# Designing a minibinder for a Shouchella amidase

The target is a nicotinamidase-related amidase from Shouchella.

Target sequence: MTINRSNDALLIIDMINPFSFHHAEQLYPFAEKAAYQIALLKNHMKKRGRPVIYVNDHYERWQAEFTTLVHNVIDADAIGSPLAKILMPCADDLSVMKPKFSGFFATPLHLLLEHLKVDTLILTGIVGNMCVLFTANDAYTLEYELIIPRDAIACFSEEDSDHALHHFKHLLKANISPINTWL

Starting binder: SRRRRQRRRILRLLAEINELFQKKYDELFAQNGVTPSNFAANDAVFEEVQAIAARQRRASEALIRLADRQ

Structure prediction before any mutation:
């Protein structure tokens, strides 16, 4: 599958995150590397006039707006504040709040993507073998073409990333090439 | 065709496995009063999440082997 598809969209999964949990130290270094790559990819998508969609857990804040979540992470000086700054949403970025791992479960994501006439998803973010994996599985079932750059996802370990990438490539037929091959 | 039937079979199995593992996470989280965004703060829950992920990986490997058969 070629990259730079005319009907693609970038999904940034759960990167607006306070990282205030005990095991954050295992995830954060990998997430930081991914955030820089996602930022390059986001700039590329914006130059192409393609949609950028944040797909983020609302942390049981059913009434919260996505912009409120972003400001709360930054204002609290949370461990995840630098990543939220790297991936600061623009005014024309889209957002979908999700209650579970998959960005499609009980959300308007599929309807939004149909409205935007998207047929190809570039999936990025955290955690690669959890929220990204469940979202990718649903996307594949809904017959989206998948691009999941190996340097734009993060897990708690490299082993977990390798296993998720193996699943994406061999079962979901995703292009897992790093983003530098198409920037 | 045979390829379409195989793809439909793989899609059904993937959906079933996805539902199974989502249910395992939901039950674990509910039993411990945690969510997808905060489960890692509980060490015992975090360890069980890793165990579920390992089983999920093995299911994935089995699906890949099935999909590779012509």
């Amino acid at each position: 599958m070629t990259i730079n598809r005319s009907n693609d969209a970038l999904l940034i999964i759960d990167m607006i995150n306070p990282f205030s949990f005990h095991h954050a130290e295992q995830l954060y270094p990998f997430a930081e590397k991914a955030a820089y790559q996602i930022a390059l990819l986001k700039n590329h998508m914006k130059k192409r006039g393609r949609p950028v969609i944040y797909v983020n857990d609302h942390y049981e804040r059913w009434q919260a707006e996505f912009t409120t979540l972003v400001h709360n992470v930054i204002d609290a000086d949370a461990i995840g504040s630098p990543l939220a700054k790297i991936l600061m949403p623009c005014a024309d970025d889209l957002s979908v709040m999700k209650p579970k791992f998959s960005g499609f479960f009980a959300t308007p994501l599929h309807l939004l993507l149909e409205h935007l006439k998207v047929d190809t998803l570039i999936l990025t973010g955290i955690v690669g073998n959890m929220c990204v994996l469940f979202t990718a599985n649903d996307a594949y079932t809904l017959e989206y073409e998948l691009i999941i750059p190996r340097d734009a996802i993060a897990c708690f370990s490299e082993e977990d990333s390798d296993h998720a990438l193996h699943h994406f490539k061999h079962l979901l037929k995703a292009n897992i090439s790093p983003i530098n091959t198409w920037l | 065709s045979r390829r379409r039937r195989q793809r439909r079979r793989i899609l059904r199995l993937l959906a079933e496995i996805n539902e199974l593992f989502q249910k395992k996470y939901d039950e674990l989280f509910a039993q411990n009063g945690v969510t997808p965004s905060n489960f890692a703060a509980n060490d015992a829950v975090f360890e069980e999440v890793q165990a579920i992920a390992a089983r999920q990986r093995r299911a994935s490997e089995a699906l890949i082997r099935l999909a590779d058969r012509q």

Every structure and outcome here is a computational prediction, not a measurement.

## 1. What do substitutions at 26, 35 and 40 do?

The binder changes D to E at position 26, T to P at 35 and A to N at 40. D26 forms a salt bridge with target K100, while in the binder's loop T35 touches target E60 and A40 touches target F21 and H23.

Predicted affinity is essentially unchanged, so the starting design remains the incumbent. E26 keeps the salt bridge and P35 still meets E60. N40 trades H23 for a hydrogen bond to the target's H22 backbone, and gains and losses may cancel.

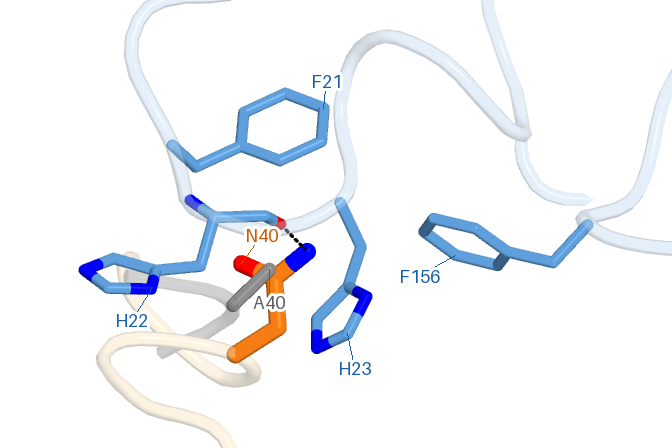
A to N at position 40 near target F21, H22, H23 and F156, with the old side chain gray, the new one orange and target residues blue. Throughout, dashed lines are the polar contacts of just the one model drawn; the text goes by what most predictions agree on, which may be fewer bonds.

## 2. How does a ring fare at 63?

This trial changes L to F at position 63, where the binder's second helix rests against target L171.

Computed binding goes down, and L63 stays. The ring still touches L171, and the first helix even gains contacts, so the contacts don't explain the drop.

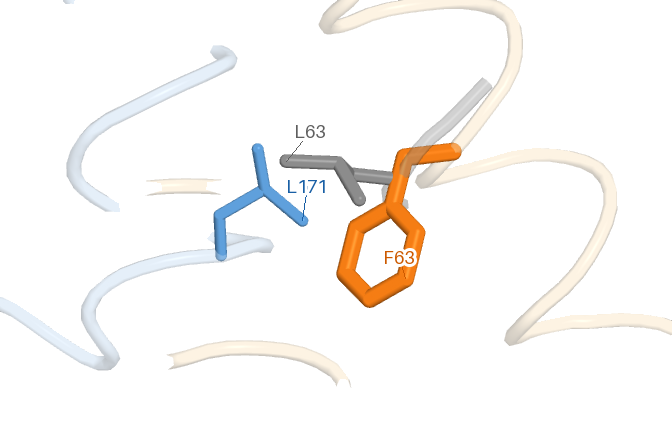
L to F at position 63, beside target L171.

## 3. What does a methyl group do at 60?

The substitution is S to T at position 60, in the second helix. The serine lies against target H167 and hydrogen-bonds to it.

Predicted binding is weaker, and the incumbent stands. Threonine keeps both interactions and also reaches target L171. Its branch close to the backbone may sit poorly in a helix.

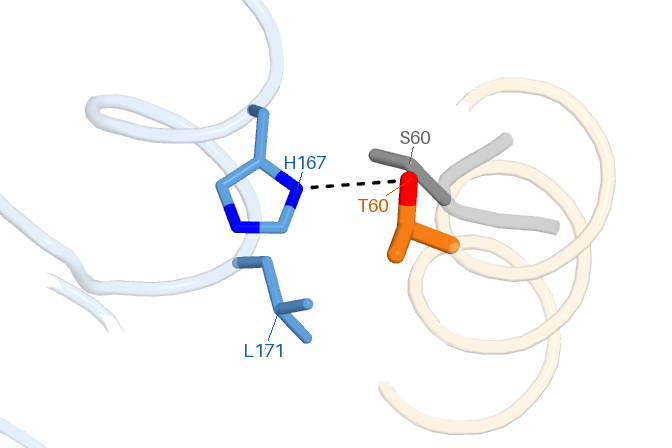
S to T at position 60, with target H167 and L171.

## 4. How much does R7 matter?

Early in the first helix, the binder changes R to I at position 7. The arginine leans on target Y140 and forms a hydrogen bond with it.

Predicted affinity holds level, and R7 is retained. Isoleucine makes no lasting contact with the target, which suggests the arginine's interactions contribute little.

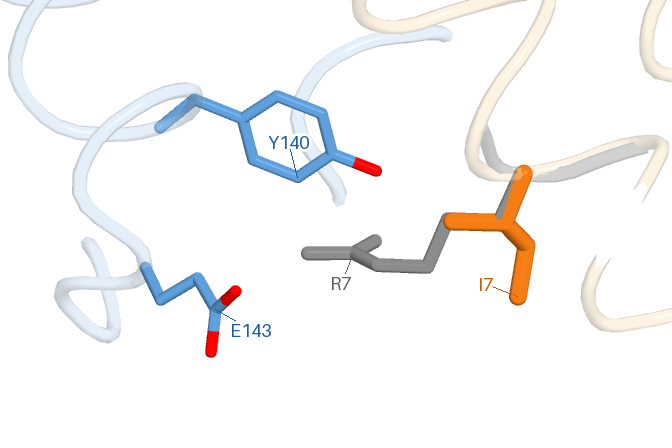
R to I at position 7, near target Y140 and E143.

## 5. What happens with valine at 46?

Here the substitution is F to V at position 46, whose ring projects from the second helix onto target H23 and F156.

Predicted affinity is lower, so F46 stays. Valine only grazes H23, and binder V49 loses target M130. The short side chain probably cannot cover this aromatic patch.

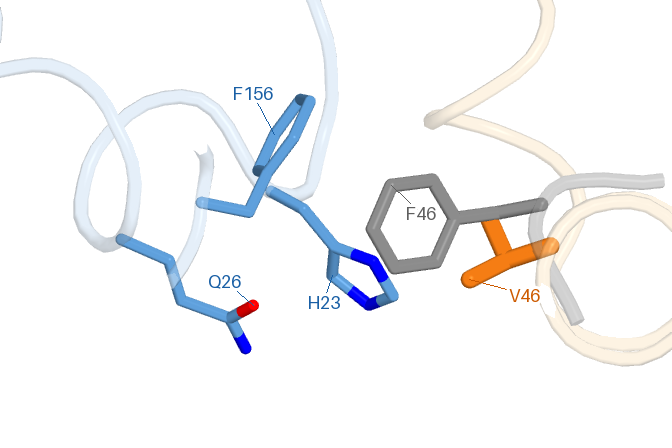
F to V at position 46, with target H23, Q26 and F156.

## 6. How do substitutions at 14, 22 and 60 combine?

The binder changes L to F at position 14, Q to I at 22 and S to K at 60. On the target, L14 touches N137 and Y140, Q22 touches K100 and F134, and S60 hydrogen-bonds to H167.

Computed binding goes down sharply, and all three are dropped. No reliable bound arrangement emerges, so there are no new contacts to read and no single substitution to blame.

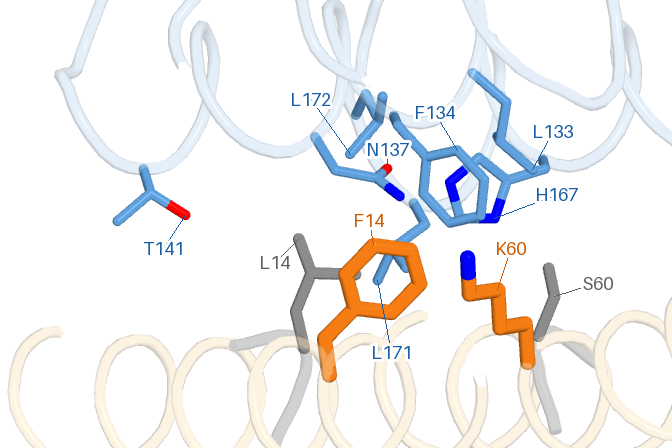
L to F at position 14 and S to K at 60, with target L133, F134, N137, T141, H167, L171 and L172.

## 7. What does tyrosine do at 14?

This time the only substitution is L to Y at position 14, the first-helix leucine nestled against target N137 and Y140.

Predicted binding is far weaker, and the leucine stays. Tyrosine hydrogen-bonds to N137 and reaches target H167 and L171, but leaves Y140. Binder N18 also loses its hydrogen bond to target D138. The bulky ring may disturb how the helix seats.

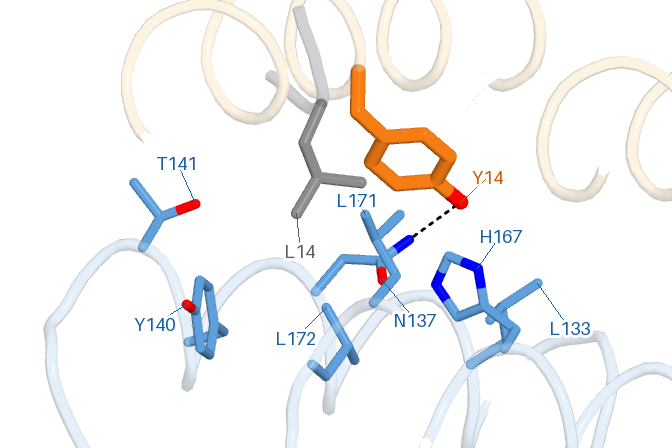
L to Y at position 14, among target L133, N137, Y140, T141, H167, L171 and L172.

## 8. What follows from substitutions at 14, 37 and 41?

This trial combines L to F at position 14, S to D at 37 and A to G at 41. L14 contacts target N137 and Y140. In the loop, S37 meets target Y59, and A41 brushes target F21 and H22.

Predicted affinity is much lower, leaving the incumbent in place. The variant has no convincing placement on the target. Every ring tried at 14 accompanies a large loss, hinting at crowding, though the loop substitutions could also contribute.

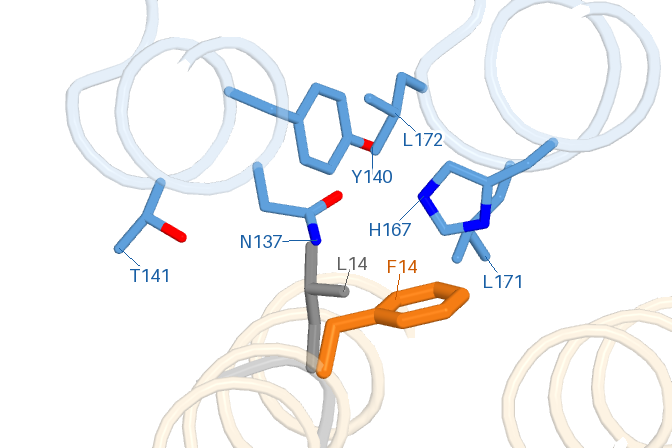
L to F at position 14, with the variant laid onto the earlier design's pose, near target N137, Y140, T141, H167, L171 and L172.

## 9. What is the salt bridge at 57 worth?

The second helix changes R to S at position 57. The arginine pairs with target E159 and both touches and hydrogen-bonds to target H163.

Computed binding hardly moves, and R57 remains. Serine keeps only the packing against H163, and binder N18 loses its bond to target D138. A new hydrogen bond from binder E61 to target H166 may compensate, or the salt bridge may simply be worth little.

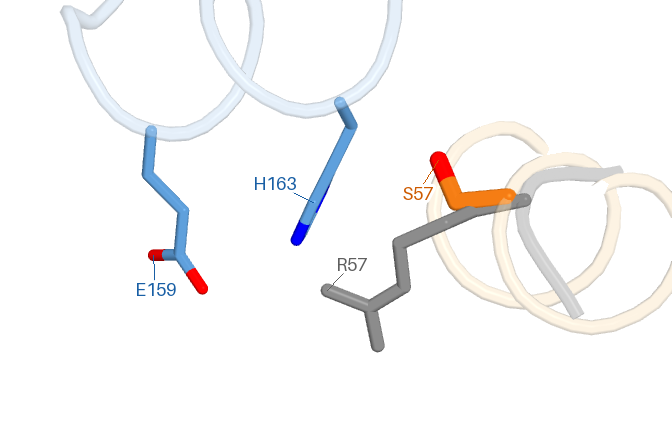
R to S at position 57, with target E159 and H163.

## 10. How does leucine fare at 60?

The substitution is S to L at position 60, replacing the serine that hydrogen-bonds to target H167.

Predicted binding is stronger, and this design becomes the incumbent. Leucine gives up the hydrogen bond but packs against both H167 and target L133. Binder L14 now reaches target L171, and binder N18 bonds to the target's F134 backbone. Unlike threonine, leucine suits a helix and reaches L133, which probably explains the difference.

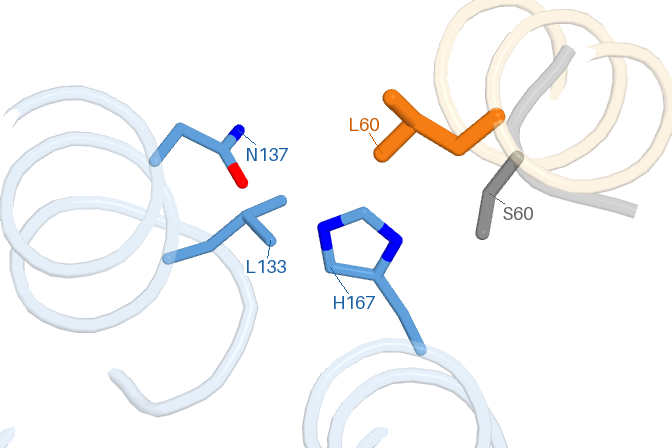
S to L at position 60, with target L133, N137 and H167.

## 11. What comes of substitutions at 15, 25 and 46?

The binder changes A to E at position 15, Y to L at 25 and F to I at 46. A15 skims target T141, Y25 lies on target F101 and F134, and F46 covers target H23 and F156.

Computed binding goes down steeply, and none is kept. The complex is too uncertain to show contacts. Removing rings from both aromatic patches is a plausible cause, but the new charge at 15 cannot be excluded.

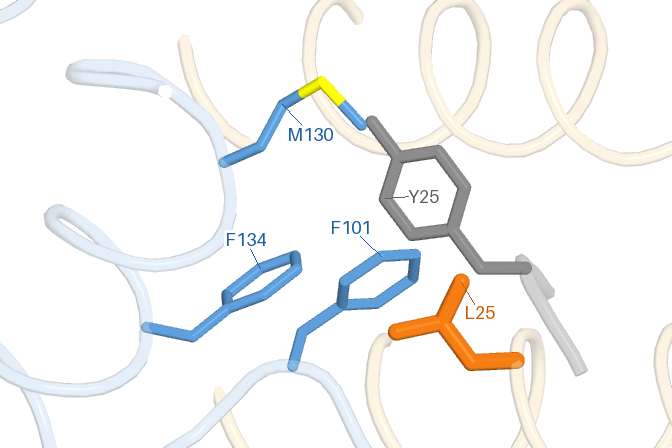
Y to L at position 25, with target F101, M130 and F134.

## 12. Does the hydroxyl at 25 matter?

Changing Y to F at position 25 removes only the hydroxyl from the first-helix ring that meets target F101 and F134.

Predicted affinity is lower, so tyrosine stays. Phenylalanine touches the same residues, leaving the hydroxyl's apparent value unexplained.

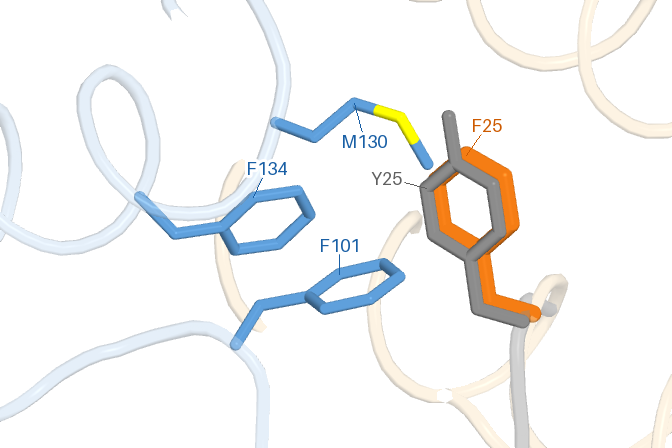
Y to F at position 25, with target F101, M130 and F134.

## 13. How do substitutions at 21, 60 and 67 play out?

This trial changes F to Q at position 21, L to F at 60 and A to M at 67. Binder F21 touches target F134, L60 touches target L133 and H167, and A67 just reaches target L171.

Predicted binding is much weaker, and the incumbent holds. The new residues keep those partners, with F60 and M67 both pressing on L171. However, binder L14 loses L171, and binder N18 and Q22 lose hydrogen bonds to the target's backbone. Added bulk may displace the first helix, though losing the ring at 21 could matter too.

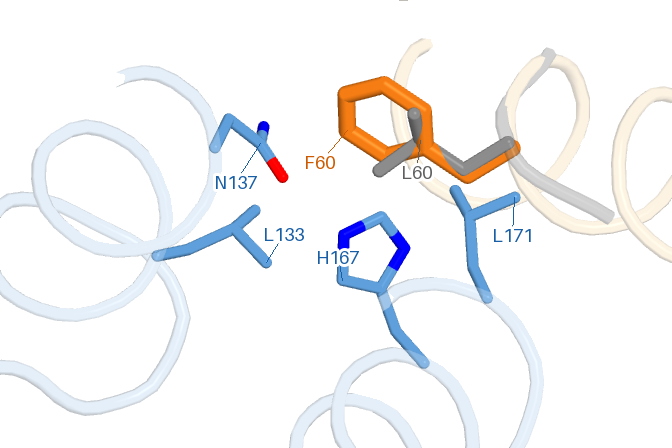
L to F at position 60, with target L133, N137, H167 and L171.

## 14. What does leucine do at 39?

In the loop, the substitution is F to L at position 39. The incumbent's ring contacts target M130 and F156.

Predicted affinity is about the same, and F39 stays. Leucine turns to target F21, which binder A40 and A41 stop touching. The loop seems able to rearrange at little cost.

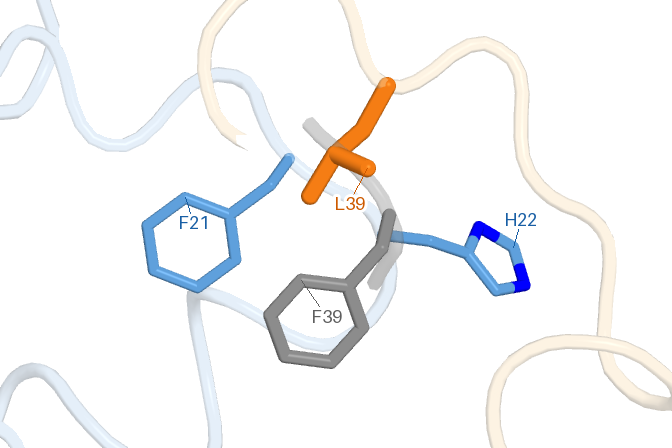
F to L at position 39, with the old binder laid onto the new pose, near target F21 and H22.

## 15. What do substitutions at 38, 43 and 46 do together?

The binder changes N to P at position 38, D to E at 43 and F to W at 46. N38, in the loop, has no stable target contact. D43 hydrogen-bonds to target H23, and F46 rests on target H23 and F156.

Computed binding goes up, and all three are carried forward. P38 settles against target F101, M130 and C131, and E43 keeps the bond to H23. W46 preserves the aromatic packing and adds its own hydrogen bond to H23. A stiffer loop and a larger ring may both help, but their effects cannot be separated.

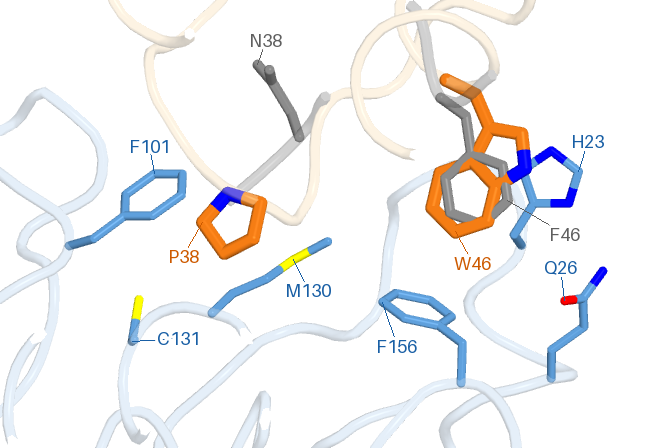
F to W at position 46 and N to P at 38, with target H23, Q26, F101, M130, C131 and F156.

## The resulting design

The best design carries P38, E43, W46 and L60. Its interface is confidently modelled, and its predicted affinity is far higher than the starting binder's.

Final sequence: SRRRRQRRRILRLLAEINELFQKKYDELFAQNGVTPSPFAANEAVWEEVQAIAARQRRALEALIRLADRQ

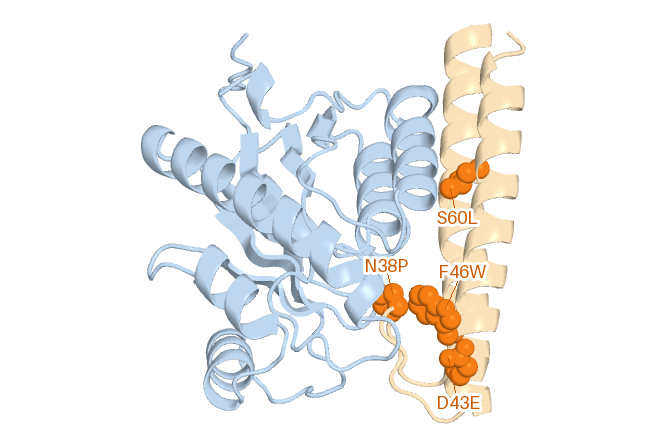
The final complex, with the target pale blue, the binder pale orange and side chains that differ from the start as orange spheres.

## What this target wants

The predictions favor leucines at binder positions 14, 60 and 63, against the target surface formed by L133, N137, Y140, H167 and L171. They also favor tyrosine at 25, on target F101 and F134, and a large ring at 46, on target H23 and F156. Tryptophan there is favored in combination with P38 and E43.

Binder N18, bonded to target N137 and D138, and D26, paired with target K100, supply polar contacts, though neither is tested alone. Positions 7, 39 and 57 appear more forgiving.

The predictions argue against rings at 14 or 63, threonine at 60, valine at 46 and removing the hydroxyl at 25. Lysine and phenylalanine at 60 are suspect, but appear only alongside other substitutions.